Student: The target is GimC subunit beta, part of the archaeal chaperone also called prefoldin. Its site is a helical surface, and the binder is a nanobody.

Target: MEENNLEKLTLDYQKVEEQLQALSMQREQFTAQKDELSHAKEQIEGSSGKIYSSVGGAIVEATKEAALEDINEKSELTDMRLTMLKKQIDELKKREQELREKVMSMVNGQKGK

Starting binder: QVQLQESGGGLVQAGGSLRLSCTASGRTDGINAMGWFRQAPGKDREFVAAISWAGGTTDNAGSVKGRFTISRDNAKNTVYLQMNSLKPEDTAVYYCAALAQEGSTSPHTSNYWGQGTQVTVSS

Predicted starting complex, target first:
Amino acid sequence: MEENNLEKLTLDYQKVEEQLQALSMQREQFTAQKDELSHAKEQIEGSSGKIYSSVGGAIVEATKEAALEDINEKSELTDMRLTMLKKQIDELKKREQELREKVMSMVNGQKGK
Amino acid sequence: QVQLQESGGGLVQAGGSLRLSCTASGRTDGINAMGWFRQAPGKDREFVAAISWAGGTTDNAGSVKGRFTISRDNAKNTVYLQMNSLKPEDTAVYYCAALAQEGSTSPHTSNYWGQGTQVTVSS
């Protein structure tokens, strides 16, 4: 009875850890994407030559203004993803700590008896 | 600060279509983007699609690309998700999200969420 509950809590804890690892990898991916957009913005702002952008897989000439607007819009979408990931990771970290405390409480309660 | 209300969910047969709507109210002048996430039973909430508010640039998850189309009506503060060729795997609670400024002068943004609408795709 108590061992089955401890086993279930331990499995839940492992599941939360796996979820945190997966979400952290996604956060790294979108952080890198945001960094790439910031770098592209700097290169465009410093450019005096022709600007080319990717549209549906094709490369086309663009004005500085259009290229910067495209970067800003993509950055907003990336921010939406990162903000959601931060919330999910924070919630799972709280769940992880709650599960850790429950497992430790059950282990300590068994030993004190 | 931003309140979101979804509608349009329901039960549909595989291969069918649904159109979800989400209307924003409250402090809507600071909305940067709106979109849809979904959560199937026993799974994490996952990204579906988003649209930048000013320019209308879209982003879709690979699993729904070509089947789902996100669009917006800025005048009504409403975002839409047209879902075609629905599969049982699309069964989930669909949540509207908005990325919006926290205050009129704040540089910080937050995601705001609706209560969700159920979409069930039967085989």

How do they meet?

Tutor: The binder's CDR loops lie along the target from Glu73 to Thr83, while its framework meets Arg81, Met84, Gln88 and Gln19. Numbering is sequential along each chain, not by an antibody scheme. All structures and binding outcomes here are computed predictions, not measurements.

Student: Binder Ala33 grazes target Leu77 and Met80, and binder Ala54 grazes Glu73. Do alanine 33 to valine and alanine 54 to serine improve predicted binding?

Tutor: Yes, predicted binding goes up, and this mutant becomes the current lead. Val33 packs against target Glu76, Leu77 and Met80, while Ser54 remains peripheral. Valine plausibly fills a hydrophobic gap, though the mutations aren't separated.

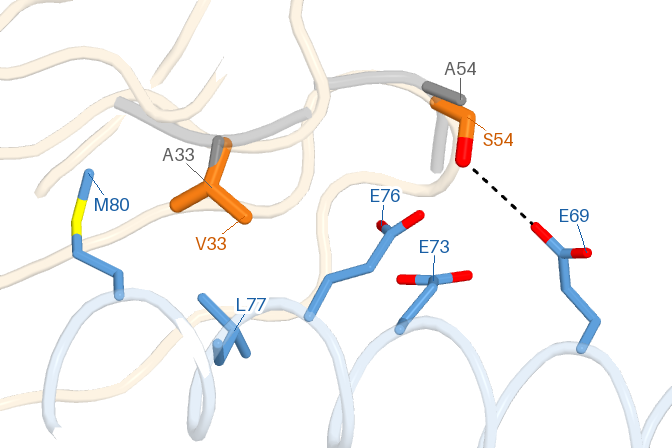
Alanine 33 to valine and alanine 54 to serine near target Glu73, Glu76, Leu77 and Met80, with old side chains gray, new ones orange and target residues blue. Here and below, any dashes link polar atoms that lie close in one sampled model; the discussion ignores those that don't recur across predictions.

Student: Binder Asn111 rests on target Thr83. True or false: asparagine 111 to glycine is predicted to bind less tightly than the current lead.

Tutor: False; it is predicted to bind more tightly, and is kept. Gly111 makes a backbone hydrogen bond to target Lys87, and binder Leu99 picks up Thr83. Losing the side chain may let the loop settle closer.

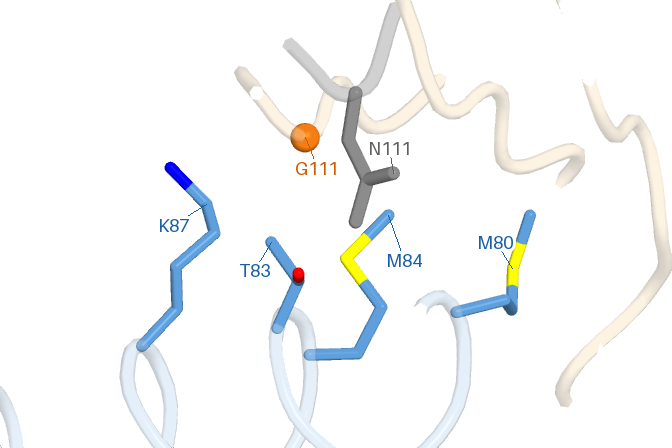
Asparagine 111 to glycine, with target Thr83 and Lys87.

Student: Binder Leu99 lies against target Asp79, Met80 and Thr83, and binder Tyr112 skims Met84. Are leucine 99 to tyrosine and tyrosine 112 to valine together likely to gain or lose affinity?

Tutor: They are predicted to lose affinity, so the lead stands. The binder sits differently, with Tyr99 against target Phe30 and Arg81 and hydrogen-bonded to Gln33, and Val112 skimming Leu77. Either mutation could be responsible.

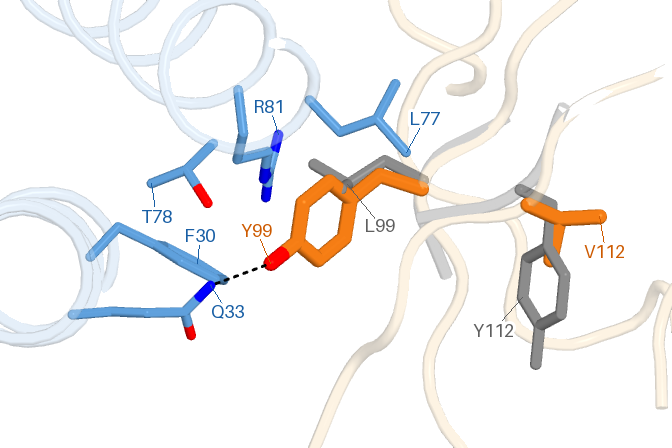
Leucine 99 to tyrosine and tyrosine 112 to valine near target Phe30, Gln33 and Arg81, with the old binder laid onto the new pose.

Student: Binder Ala50 and Asp59 both brush target Leu77, and Asp59 also brushes Arg81. Do alanine 50 to methionine and aspartate 59 to lysine raise predicted binding?

Tutor: They don't; they lower it sharply, and no reliable pose is predicted. Methionine may crowd the interface, or lysine may repel target Arg81.

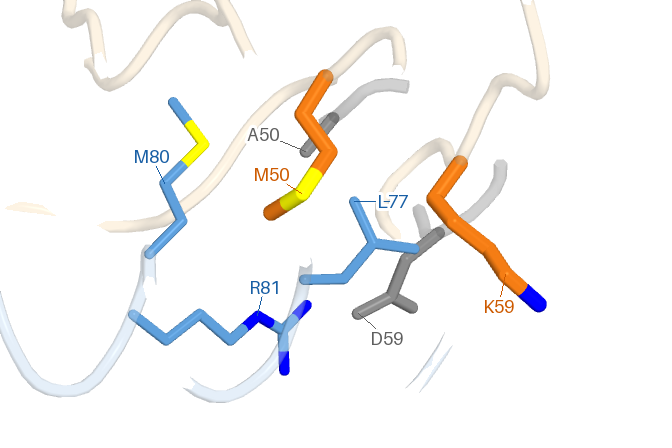
Alanine 50 to methionine and aspartate 59 to lysine, with target Leu77, Met80 and Arg81.

Student: Binder Gly55 just reaches target Glu73, and binder Ala98 just reaches Met80 and Met84. What do glycine 55 to alanine and alanine 98 to aspartate do?

Tutor: They badly impair predicted binding, leaving the binder's placement uncertain. Burying a charge beside methionines is a likely cost, though the lost glycine could also matter.

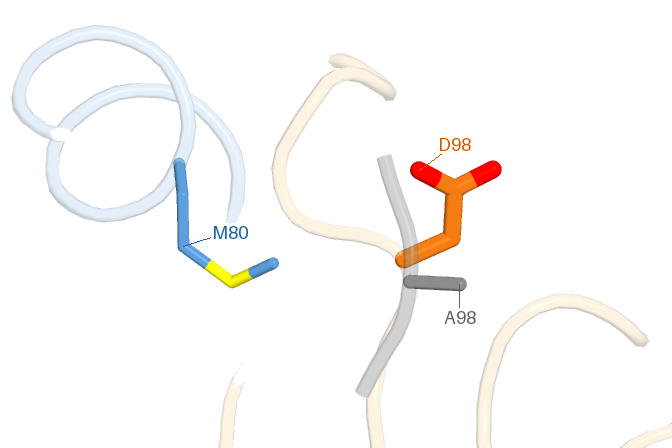
Alanine 98 to aspartate near target Met80, with the mutant laid onto the earlier pose.

Student: Binder Val33 contacts target Glu76, Leu77 and Met80, while Gly55 hardly meets Glu73. Do valine 33 to alanine and glycine 55 to threonine improve predicted binding?

Tutor: No, this mutant is predicted to bind worse. Thr55 gains packing on target Glu73, but Ala33 keeps only Met80, and binder Thr57 loses its backbone bond to Glu73 and its packing on Leu77. That fits a useful role for valine without proving it.

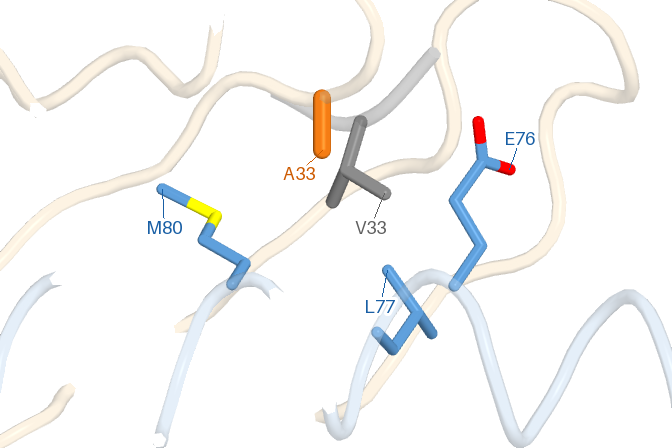
Valine 33 to alanine, with target Glu76, Leu77 and Met80.

Student: Binder Ser52 touches target Glu73 and hydrogen-bonds to Glu76; binder Ala100 has no steady contact. True or false: serine 52 to threonine with alanine 100 to valine weakens predicted binding.

Tutor: False; predicted binding tightens, and both join the current lead. Thr52 hydrogen-bonds to target Glu73 and packs against it and Leu77, while binder Gly55 regains a backbone bond to Glu73. Threonine's hydroxyl and methyl seem suited to this acidic and hydrophobic pair. Val100 makes no lasting contact, but could act indirectly.

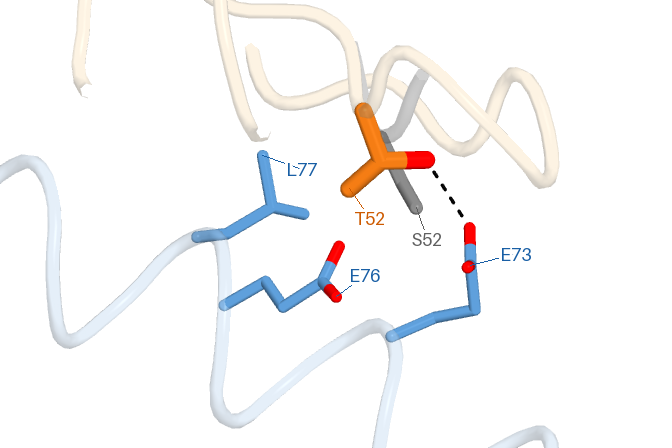
Serine 52 to threonine, with target Glu73, Glu76 and Leu77.

Student: Binder Leu99 still covers target Asp79, Met80 and Thr83. Is leucine 99 to phenylalanine likely to gain or lose affinity?

Tutor: It is predicted to lose a great deal. The pose shifts, and Phe99 meets target Met80 and Met84. Binder Asp44 and Asp59 gain salt bridges to Arg95 and Arg81, which apparently cannot replace the original fit.

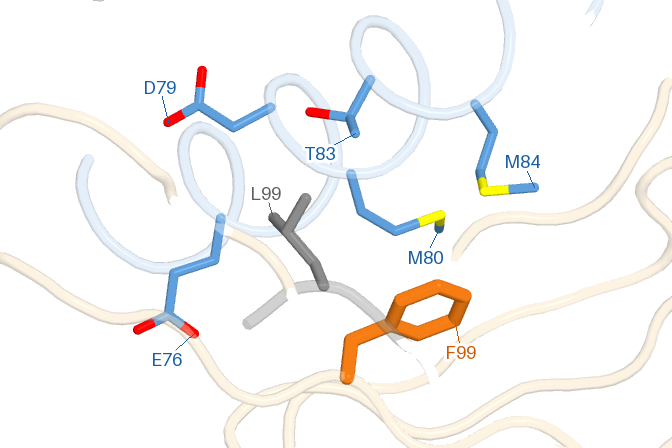
Leucine 99 to phenylalanine, with target Asp79, Met80, Thr83 and Met84.

Student: Starting from those same leucine contacts, does leucine 99 to tryptophan raise predicted binding?

Tutor: It doesn't; predicted binding falls steeply. The binder shifts, putting Trp99 against target Phe30, Leu77 and Arg81. The broad ring may not fit where leucine sits.

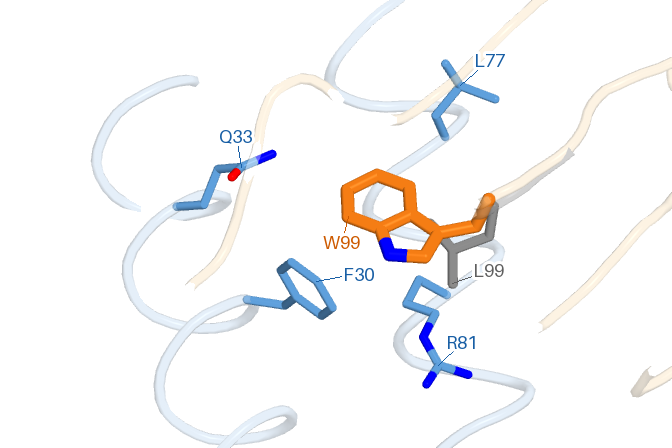
Leucine 99 to tryptophan near target Phe30, Leu77 and Arg81, with the old binder laid onto the new pose.

Student: Binder Ser54 only grazes target Glu73. What does serine 54 to threonine do?

Tutor: It leaves predicted binding about unchanged, so serine stays. Thr54 has no steady contact, and binder Gly55 and Thr57 lose their backbone bonds to Glu73, suggesting those bonds are dispensable.

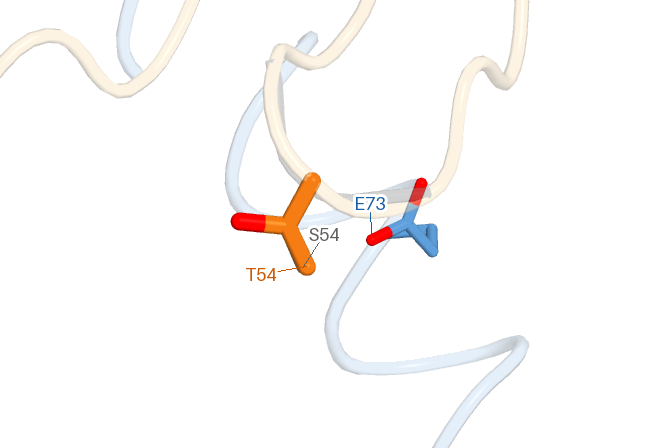
Serine 54 to threonine, with target Glu73.

Student: Binder Thr52 and Gly55 hydrogen-bond to target Glu73, and Thr52 also touches Leu77. Do threonine 52 to tyrosine and glycine 55 to leucine improve predicted binding?

Tutor: No, predicted binding is far worse. In a different pose, Tyr52 lies against target Lys87, Gln88 and Glu91, with Leu55 brushing Glu91. The pair is probably too bulky for the snug fit around Glu73.

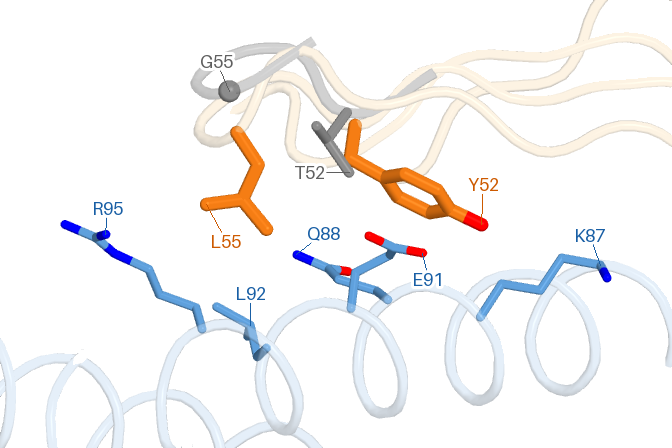
Threonine 52 to tyrosine and glycine 55 to leucine near target Lys87, Gln88 and Glu91, with the old binder laid onto the new pose.

Student: Take binder Leu99 again, on target Asp79, Met80 and Thr83. True or false: leucine 99 to tyrosine alone weakens predicted binding.

Tutor: False; predicted binding is roughly equal, and leucine stays. Tyr99 keeps the same partners, so holding that patch seems more important than avoiding rings. The contacts don't explain why tyrosine manages this and phenylalanine doesn't. The earlier paired loss may involve binder Val112, although the lead has since changed.

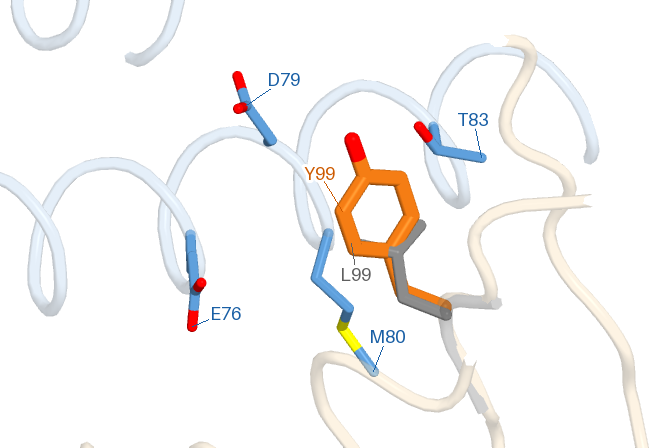
Leucine 99 to tyrosine, with target Asp79, Met80 and Thr83.

Student: Binder Gly111 has a backbone bond to target Lys87. Is glycine 111 to isoleucine likely to gain or lose affinity?

Tutor: A large loss is predicted. Ile111 packs against target Thr83 and Lys87, but the bond disappears, as do framework contacts with target Lys15 and Gln19. Like asparagine, isoleucine may hold the backbone away from the helix.

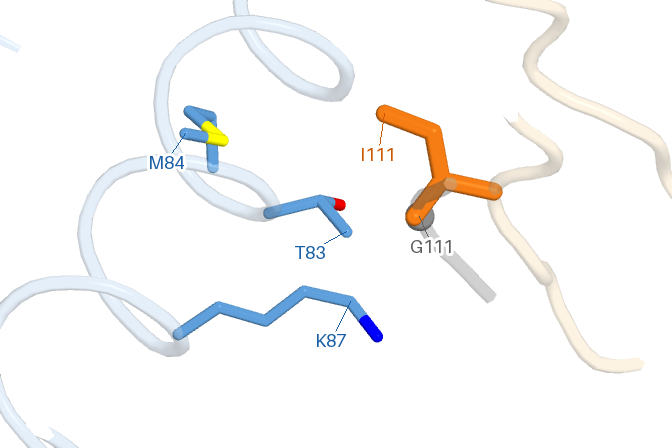
Glycine 111 to isoleucine, with target Thr83, Met84 and Lys87.

Student: Binder Gly55 bonds through its backbone to target Glu73. Does glycine 55 to asparagine raise predicted binding?

Tutor: It doesn't; predicted binding is flat, and glycine stays. Asn55 hydrogen-bonds to target Glu69 and Glu73, but binder Thr57 loses its backbone bond to Glu73. The new bonds may merely replace others, including bonds to water.

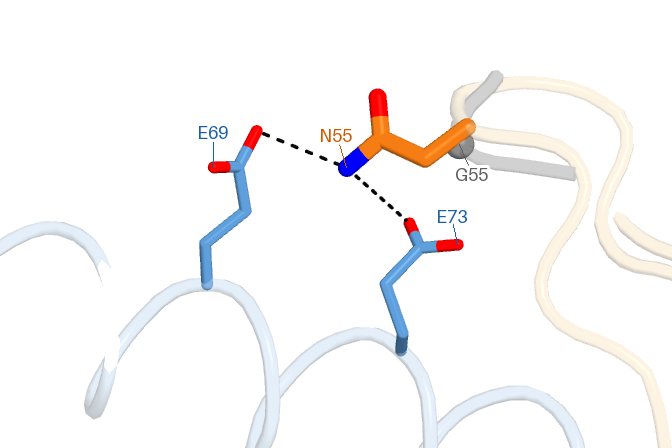
Glycine 55 to asparagine, with target Glu69 and Glu73.

Student: Binder Ala97 rests on target Met80, and binder Thr109 skims Thr83. What do alanine 97 to leucine and threonine 109 to arginine do?

Tutor: They severely impair predicted binding. Leu97 still meets target Met80 and Arg109 forms a salt bridge with Asp79, but the binder loses its bonds to Lys87 and Lys15. Added bulk from either may pry the surfaces apart.

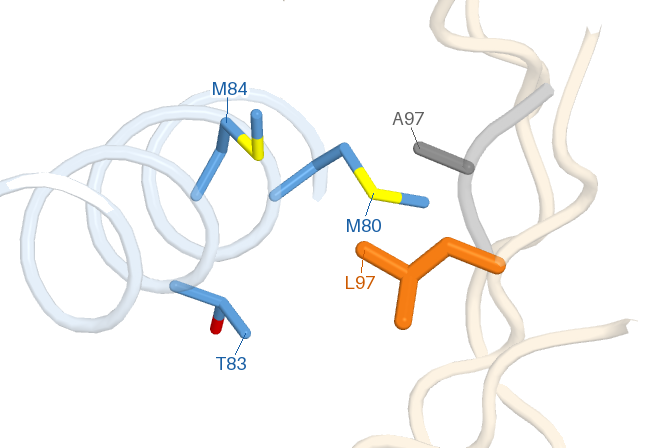
Alanine 97 to leucine, with target Met80, Thr83 and Met84.

Student: Binder Ala50 brushes target Leu77, and Leu99 covers Asp79, Met80 and Thr83. Do alanine 50 to valine and leucine 99 to isoleucine improve predicted binding?

Tutor: No, predicted binding is much worse. The pose changes, with Val50 on target Met80 and Met84, and Ile99 on Phe30, Leu77, Met80 and Arg81. Branching near the backbone may fit poorly at either position.

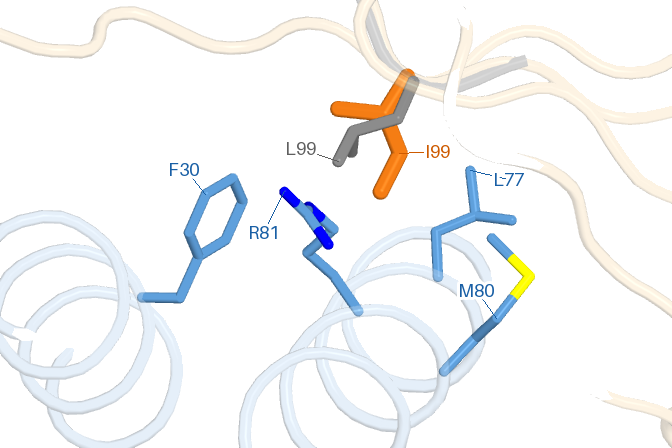
Leucine 99 to isoleucine near target Phe30, Leu77, Met80 and Arg81, with the old binder laid onto the new pose.

Student: Binder Ala50 still just reaches target Leu77. True or false: alanine 50 to tyrosine is predicted to bind less tightly than the current lead.

Tutor: True, far less tightly, and the prediction gives no dependable pose. There is probably too little room for a ring.

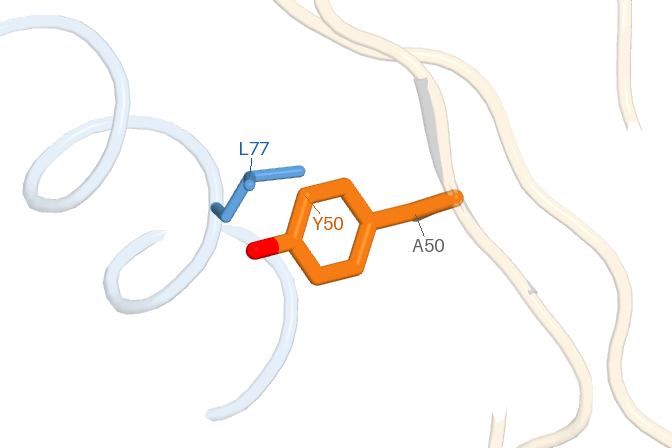
Alanine 50 to tyrosine near target Leu77, with the mutant laid onto the earlier pose.

Student: Which design comes out best overall?

Tutor: The one carrying alanine 33 to valine, serine 52 to threonine, alanine 54 to serine, alanine 100 to valine and asparagine 111 to glycine. It is predicted to bind far better than the start, with a confidently modelled interface.

Its sequence: QVQLQESGGGLVQAGGSLRLSCTASGRTDGINVMGWFRQAPGKDREFVAAITWSGGTTDNAGSVKGRFTISRDNAKNTVYLQMNSLKPEDTAVYYCAALVQEGSTSPHTSGYWGQGTQVTVSS

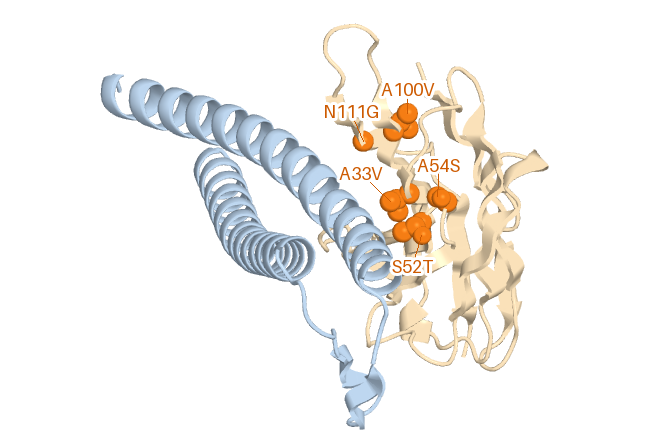
The final complex, with the target pale blue, the binder pale orange and side chains that differ from the start as orange spheres.

Student: So what does this target want from a binder?

Tutor: The predictions favor compact hydrophobic packing along target Leu77, Met80 and Met84. Binder Val33, Ala97 and Leu99 surround Met80, with tyrosine tolerated at 99, while framework Phe37 and Trp113 cover Met84. At one end, they favor small hydroxyl-bearing residues, binder Thr52 and Thr57, which bond to target Glu73 while touching Leu77. At the other, they favor binder Gly111, whose backbone reaches target Lys87; this is the only gain traced to a single mutation.

They disfavor phenylalanine or tryptophan at binder position 99, isoleucine at 111 and larger residues at 50. Paired mutations also caution against bulk at 52 or 97, aspartate at 98, lysine at 59 and arginine at 109. Overall, the predictions favor preserving the close fit along the helix over adding hydrogen bonds or salt bridges at its expense.